# Nanobody substitutions against a Bacillaceae HxlR-type protein

The target is an HTH hxlR-type domain-containing protein from Bacillaceae.

Target sequence: MDQKKICPRFEKALKILNHRWNTLLIFQLLDGPQRYSVIKNQLNISSRVLTERLKELETEEIVLRTVIPSTPVVIEYELTEKGYALAPVLKAIEQWSSEWVAITEK

Starting nanobody, numbered sequentially along the chain: EVQLVESGGGLVQAGESLRLSCAASGSLSKYNLMGWYRQPPGKQREGVAAITYSGIASYAESVKGRFAISKANAKNTVYLQMNSLRPEDTAVYYCKVLRRLDQYWGQGTQVTVSS

Co-folded model of the target and the binder:
Amino acid sequence: MDQKKICPRFEKALKILNHRWNTLLIFQLLDGPQRYSVIKNQLNISSRVLTERLKELETEEIVLRTVIPSTPVVIEYELTEKGYALAPVLKAIEQWSSEWVAITEK
Amino acid sequence: EVQLVESGGGLVQAGESLRLSCAASGSLSKYNLMGWYRQPPGKQREGVAAITYSGIASYAESVKGRFAISKANAKNTVYLQMNSLRPEDTAVYYCKVLRRLDQYWGQGTQVTVSS
Repeated sequence: MDQKKICPRFEKALKILNHRWNTLLIFQLLDGPQRYSVIKNQLNISSRVLTERLKELETEEIVLRTVIPSTPVVIEYELTEKGYALAPVLKAIEQWSSEWVAITEK
Repeated sequence: EVQLVESGGGLVQAGESLRLSCAASGSLSKYNLMGWYRQPPGKQREGVAAITYSGIASYAESVKGRFAISKANAKNTVYLQMNSLRPEDTAVYYCKVLRRLDQYWGQGTQVTVSS
């Protein structure tokens, strides 16, 4: 890295990951396919924000929206291979936080 | 502990087929992503194919139409069917599985394709 400026690809990745809900959604979906209502309740996130964030992650091909033909129709969200490729990044954050981030106790 | 046992590698001639197997410890339902990577001689390890828990397959551009990934949950095994093999497919092939944040790798199986 001999450039003084930040690589555009890295900057774009940071823009995606710096949004609190984007990262938490990816973390939640590491458990596998989930319905909208499950994600909403688990994260305690408003419907407006969840819909907006899922749409962004679909556009980035990190999340896939799947329609399951049943009665009634079931819609699930899951990580793509690109989305699962972020697991090592989240693992590193988890490891770093366990060593360096203090949790205040009473 | 997750254990992966790869098999099915070998020496074949160009145009022939091989089927790689990766037997996983425990149920495949524990893994969110399962896949195959390869490391050609003198090159970096690269992704070949992956299959999600729900069965969505993805492939490197260089193998699309020739390779097929599948899984057999009853046998706790992930397969890579490799057809129309080329000398450039020569590599050590590795199975990888992902359970949430944890990645697990097999020890690898050699595939050599002679012209």

All structures and binding outcomes here are computed predictions, and none comes from an experiment.

## CDR2 and target Glu81

Q: What does S58Y do in the binder's CDR2?

A: It ranks higher than the starting design and becomes the running best. Ser58 hydrogen-bonds to Glu81 on a target helix. Tyr58 gives up that bond but lies against both Glu81 and the neighbouring loop residue Thr80, so the broader contact probably outweighs the loss.

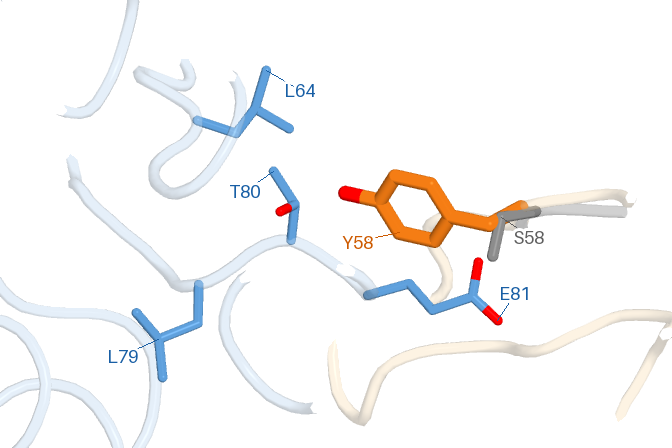
S58Y beside target Leu64, Leu79, Thr80 and Glu81, with the old side chain gray, the new one orange and target residues blue. The close-ups each come from a single predicted structure, whose polar contacts are dashed; the discussion ignores those that don't recur across predictions.

Q: What happens with A50S in CDR2 and Q103E in CDR3?

A: The pair is expected to enhance affinity, and both substitutions are carried forward. Ala50 only rests against target Glu81, whereas Ser50 offers its carboxylate a hydrogen bond. Binder residue 103 grazes target Pro88 before and after. Elsewhere, binder Arg100 leaves target Leu30 and bonds to the backbone of Phe27. The serine is a plausible source of the gain, though this trial cannot separate the two changes.

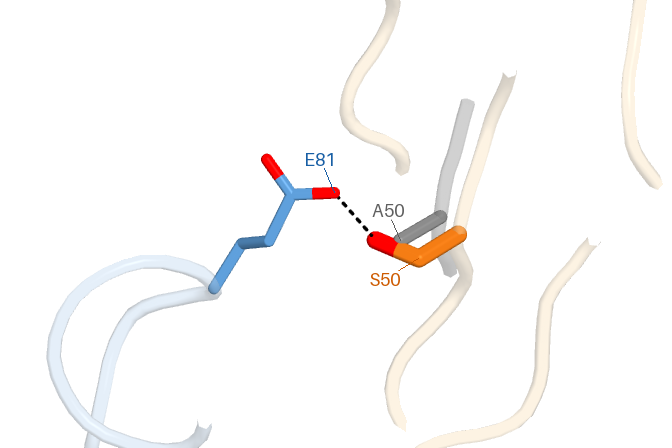
A50S beside target Glu81.

## CDR1 and CDR3 along the target's helices

Q: How does the binder respond to L33Y, Y58P and L101F?

A: It ranks far lower than the running best, with no reliable binding arrangement. In the running best, Leu33 of CDR1 meets target Tyr84, Tyr58 covers Thr80 and Glu81, and Leu101 of CDR3 nestles among target Phe27, Leu30, Ala87, Leu90, Lys91 and Glu94. Proline may distort the backbone, or phenylalanine may crowd that largely nonpolar pocket, but the cause is unresolved.

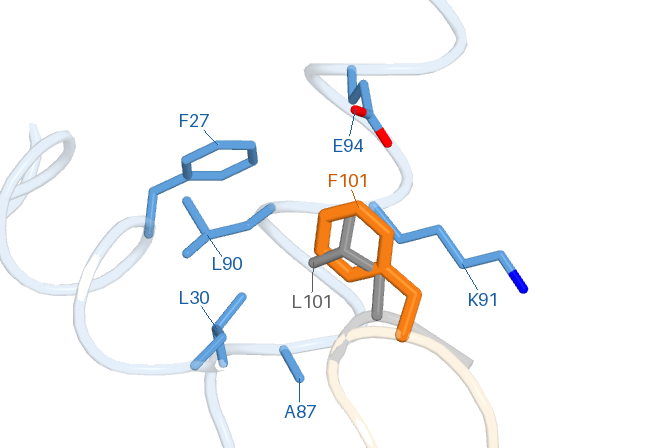
L101F with target Phe27, Leu30, Ala87, Leu90, Lys91 and Glu94.

Q: What does L33F do by itself?

A: It ranks about level and is not kept. Phe33 retains leucine's contact with target Tyr84 and also reaches Glu81, while binder Thr52 settles against Tyr84. There appears to be room for a ring here, although the added contact brings no predicted gain.

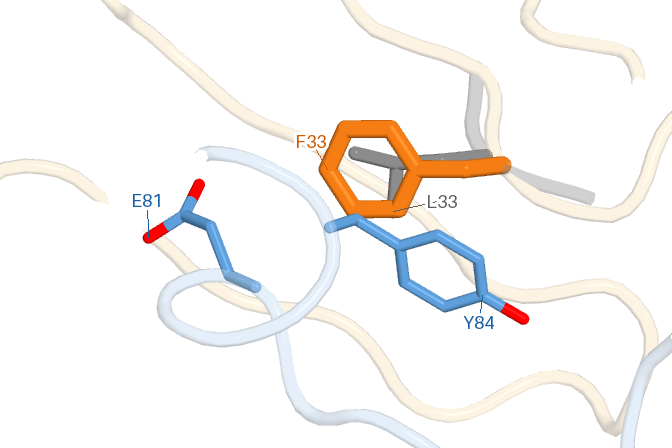
L33F beside target Glu81 and Tyr84.

Q: What follows from S50G, L101F and D102H?

A: This variant comes out far behind in the prediction, and its placement on the target is uncertain. Glycine lacks the hydroxyl that bonds to target Glu81, phenylalanine again replaces the pocket leucine, and histidine removes the negative charge that binder Asp102 pairs with target Lys91. Any of these could contribute.

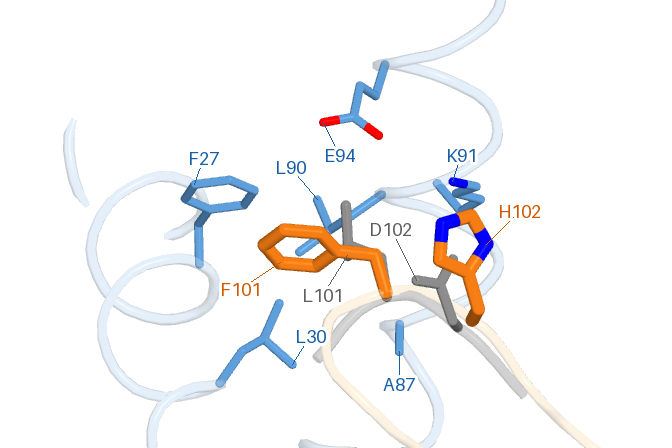
L101F and D102H, laid onto the earlier design's pose, with target Phe27, Leu30, Ala87, Leu90, Lys91 and Glu94.

Q: Where do S54Q, L101I and D102T leave the design?

A: They are expected to reduce affinity. In CDR2, Ser54's hydrogen bond to target Glu78 gives way to a contact between Gln54 and target Pro33. Ile101 keeps the target's Phe27, Lys91 and Glu94 but loses Leu30, Ala87 and Leu90, suggesting that branching near the backbone suits the pocket less well. Thr102 holds target Lys91 by a hydrogen bond in place of the salt bridge.

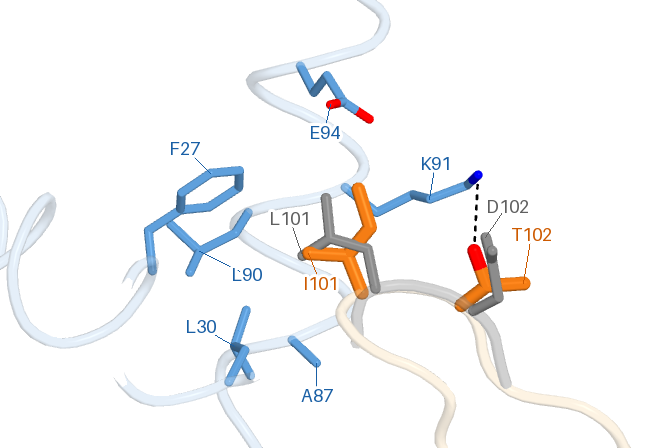
L101I and D102T with target Phe27, Leu30, Ala87, Leu90, Lys91 and Glu94.

## Binder positions 58, 52 and 101

Q: How do Y58T, L98S and E103Q fare together?

A: They rank much lower, and the model cannot place the binder with confidence. Threonine is smaller than the tyrosine covering target Thr80 and Glu81. Serine replaces CDR3's Leu98, which lies against target Tyr84 and Ala87, and residue 103 reverts to glutamine near target Pro88. Lost nonpolar surface is a likely explanation, though no substitution is isolated.

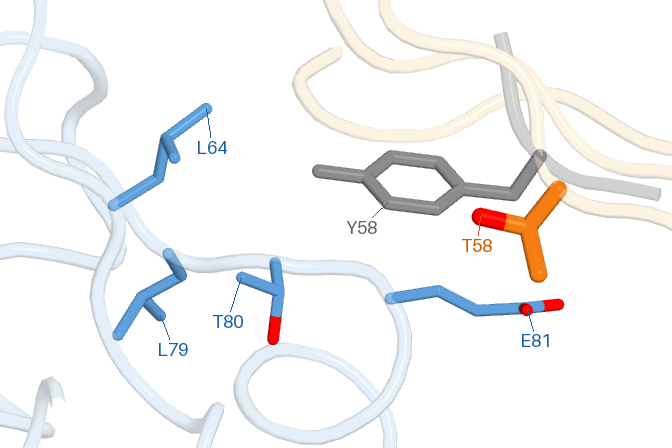
Y58T near target Leu64, Leu79, Thr80 and Glu81.

Q: What is the effect of Y58E with L101V?

A: A large reduction in affinity is expected. Glu58 still touches target Glu81, but it loses Thr80 and brings two negative charges close together. The shorter Val101 retains only the target's Leu90 and Lys91, although binder Arg100 regains target Leu30. Repulsion and an underfilled pocket probably both play a part.

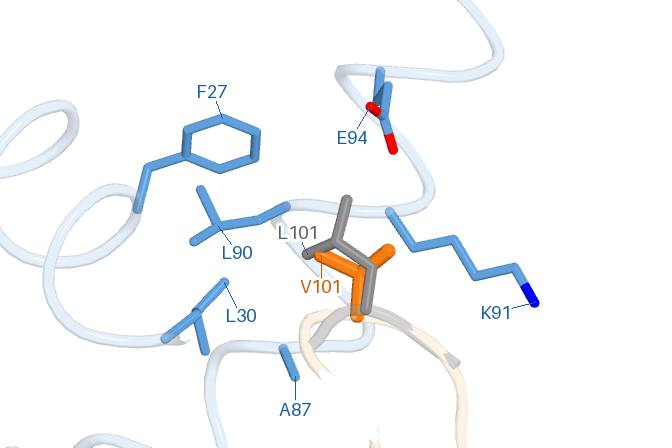
L101V with target Phe27, Leu30, Ala87, Leu90, Lys91 and Glu94.

Q: What about T52Y with L101I?

A: The design falls far behind in the prediction, without a dependable docked structure. Thr52 in CDR2 only brushes target Glu78, Leu79 and Tyr84, yet tyrosine may be too bulky for that gap. Ile101 replaces the pocket leucine, but it did dock in an earlier variant, which casts some suspicion on Tyr52 without proving it responsible.

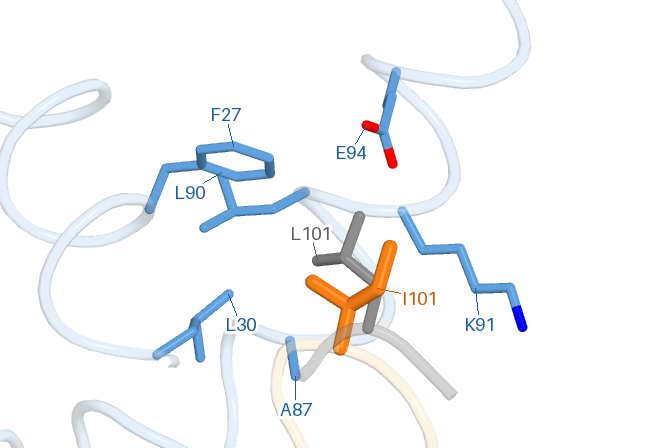
L101I with target Phe27, Leu30, Ala87, Leu90, Lys91 and Glu94.

## Binder Arg100 and target Asp31

Q: What do R100N and L101Y do in CDR3?

A: Together they rank lower than the running best. Arg100 forms a salt bridge with target Asp31 and a hydrogen bond to the backbone of Phe27. Asn100 makes neither, and merely skims target Leu30, Asp31 and Ala87. Tyr101 keeps most of leucine's contacts, losing target Leu30 and adding a hydrogen bond to Glu94. That bond does not appear to offset the losses.

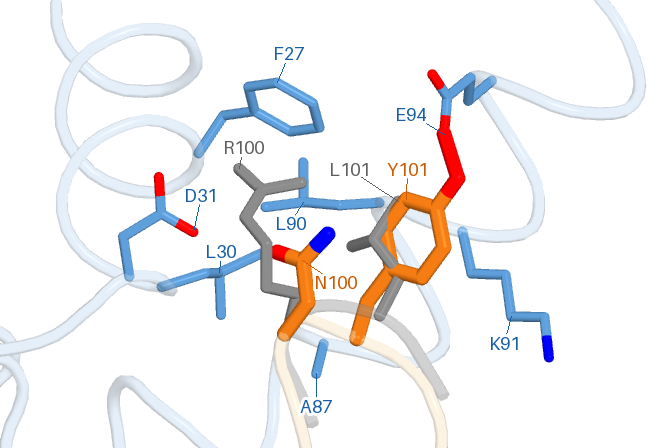
L101Y and R100N with target Phe27, Leu30, Asp31, Ala87, Leu90, Lys91 and Glu94.

Q: And R100G alone?

A: It is expected to reduce affinity. The salt bridge to target Asp31 and the bond to Phe27's backbone disappear, leaving faint contact with target Leu30 and Ala87. As the only substitution, it shows that arginine matters to the prediction, probably because its long, positive side chain reaches the acidic residue.

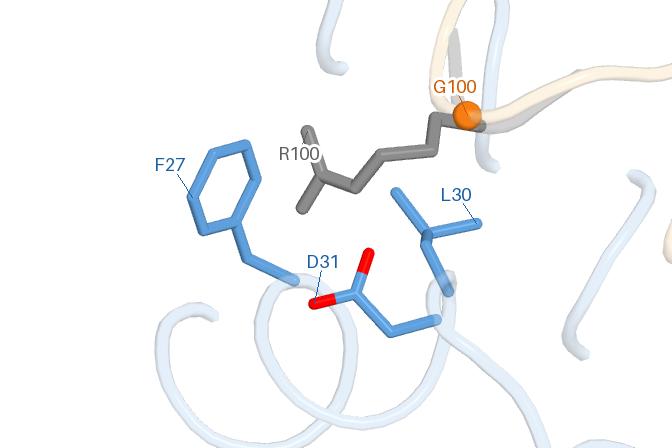
R100G near target Phe27, Leu30 and Asp31.

## CDR1 and CDR2 around target Tyr84

Q: How does the combination of K30D, L33V and T52I compare?

A: It comes out behind in the prediction. Binder residue 30, in CDR1, has no lasting target contact in either form. Val33 still meets target Tyr84, and Ile52 sits more firmly than threonine against Glu78 and Tyr84. Binder Asn32, Tyr53 and Ile56 gain contacts with the target's Leu30 backbone, Pro33 and Leu64, respectively, while Leu101 loses target Phe27. These mixed changes do not clearly explain the decline.

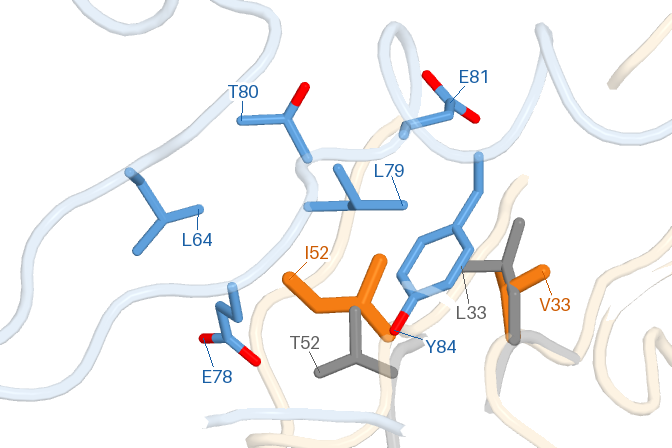
T52I and L33V with target Leu64, Glu78, Leu79, Thr80, Glu81 and Tyr84.

Q: What does N32S change in CDR1?

A: Predicted affinity stays about the same, and Asn32 is retained. Serine keeps the contact with target Tyr84 and adds a hydrogen bond to the backbone of target Leu30. Binder Tyr53 gains target Pro33, but Arg100 loses its bond to target Phe27, so the changes may cancel.

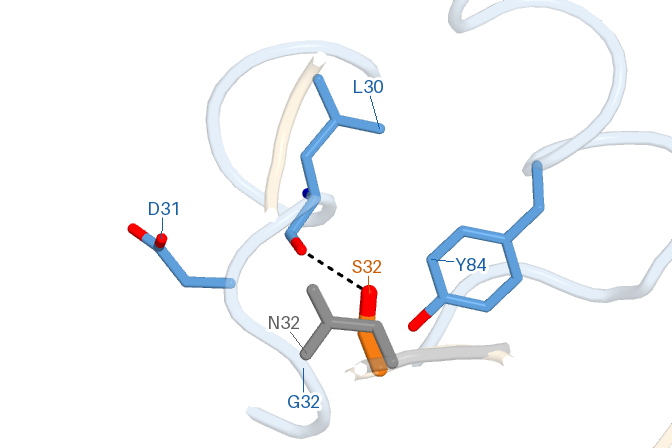
N32S with target Leu30, Asp31, Gly32 and Tyr84.

Q: What comes of Y31L, L33F and T52I?

A: The variant ranks higher and becomes the running best, with all three carried forward. Binder residue 31, in CDR1, makes no persistent target contact before or after. Phe33 adds target Glu81 to its Tyr84 contact, and Ile52 fits against Glu78 and Tyr84. Binder Asn32 now bonds to the backbone of target Leu30 and Asp31, and Tyr53 meets target Pro33, while Arg100 loses its bond to Phe27.

L33F alone is neutral, and T52I also appears in a lower-ranked variant. The two may work together around target Tyr84, but an indirect effect of Y31L remains possible.

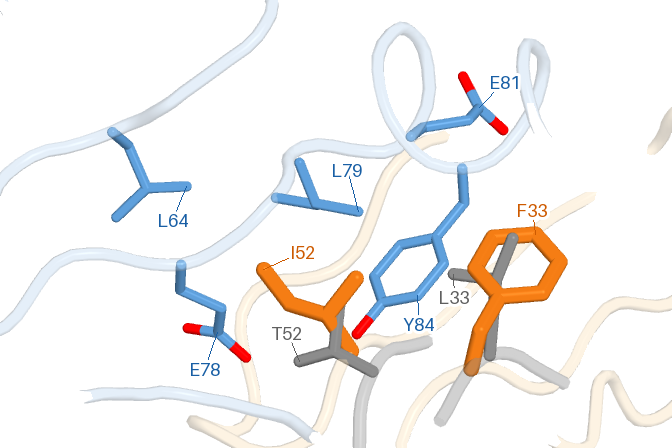
T52I and L33F with target Leu64, Glu78, Leu79, Glu81 and Tyr84.

Q: How does the design take N32S, I52R and Y58S?

A: It ranks far lower, with no trustworthy model of the complex. Serine replaces the Asn32 that now bonds to the target's Leu30 and Asp31 backbone. Arginine puts a long, charged side chain where Ile52 meets target Glu78 and Tyr84, and Ser58 removes the ring covering Thr80 and Glu81. N32S is neutral in an earlier background, so the other two seem likelier causes.

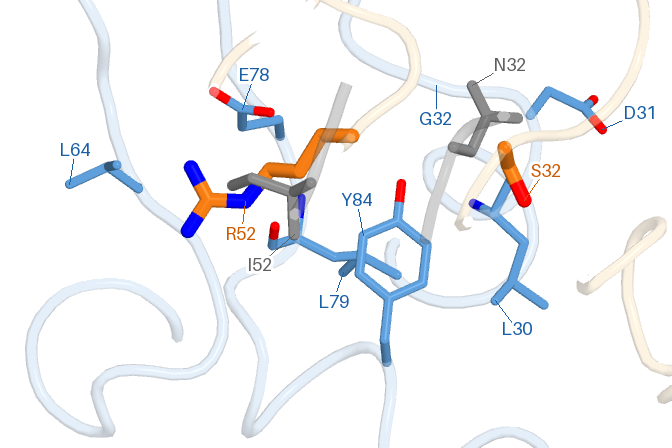
I52R and N32S with target Leu30, Asp31, Gly32, Leu64, Glu78, Leu79 and Tyr84.

## CDR3 and the surface near target Lys91

Q: What results from S50E, L101D and D102F?

A: They are expected to reduce affinity sharply, and the binder's position becomes uncertain. Glu50 would exchange a hydrogen bond for a like charge beside target Glu81. Asp101 would put a charge in the largely nonpolar pocket, near target Glu94, and Phe102 cannot form the salt bridge with Lys91. Each is a plausible penalty, but their shares are unknown.

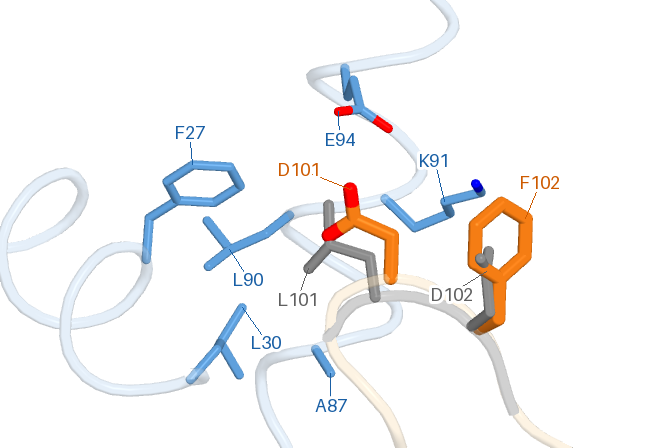
L101D and D102F, laid onto the earlier design's pose, with target Phe27, Leu30, Ala87, Leu90, Lys91 and Glu94.

Q: What does R99D do in CDR3?

A: It comes out about even in the prediction and is not adopted. Neither Arg99 nor Asp99 holds a contact with the target, which probably explains why reversing this charge matters so little.

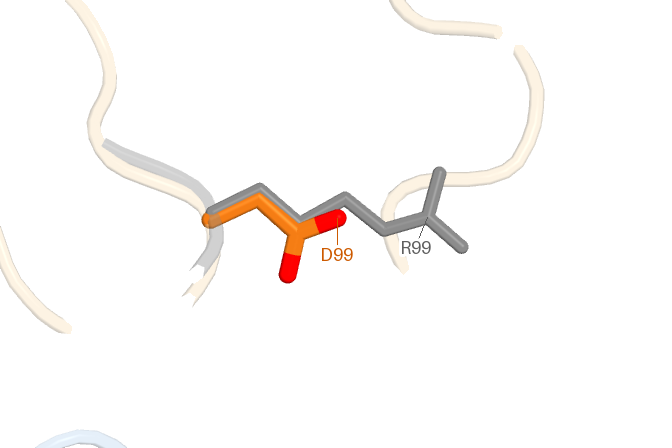
R99D, with no target residue close enough to be drawn.

## What this target wants from a binder

The best design overall carries Y31L, L33F, A50S, T52I, S58Y and Q103E. It ranks far higher than the starting nanobody, and its interface is predicted with confidence.

Final sequence: EVQLVESGGGLVQAGESLRLSCAASGSLSKLNFMGWYRQPPGKQREGVASIIYSGIAYYAESVKGRFAISKANAKNTVYLQMNSLRPEDTAVYYCKVLRRLDEYWGQGTQVTVSS

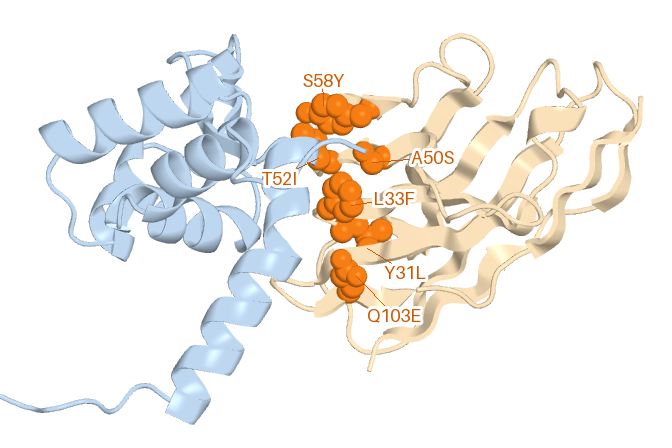
The whole final complex, with the target pale blue, the binder pale orange and side chains that differ from the start as orange spheres.

In CDR3, the predictions favor leucine at 101, filling the pocket between the target's Phe27, Leu30, Ala87, Leu90, Lys91 and Glu94. Every variant replacing it ranks lower, though each has other substitutions too. On either side, they favor complementary charges: Arg100 for target Asp31 and Asp102 for target Lys91. Binder Leu98 adds nonpolar contact with target Tyr84 and Ala87.

In CDR2, they favor an aromatic ring at 58 over target Thr80 and Glu81, and small hydrogen-bond donors at 50 and 54 for target Glu81 and Glu78. Binder Tyr53 and Ile56 cover target Pro33 and Leu64. Around target Tyr84, the favored combination is Ile52 with CDR1's Phe33, accompanied by Leu31, while binder Asn32 and Lys30 hydrogen-bond to the target's backbone.

The predictions argue against removing Arg100 and, on the evidence of combined substitutions, against acidic residues facing target Glu81, small side chains at 58 or 98, very large ones at 52, and a change of shape or charge at 101.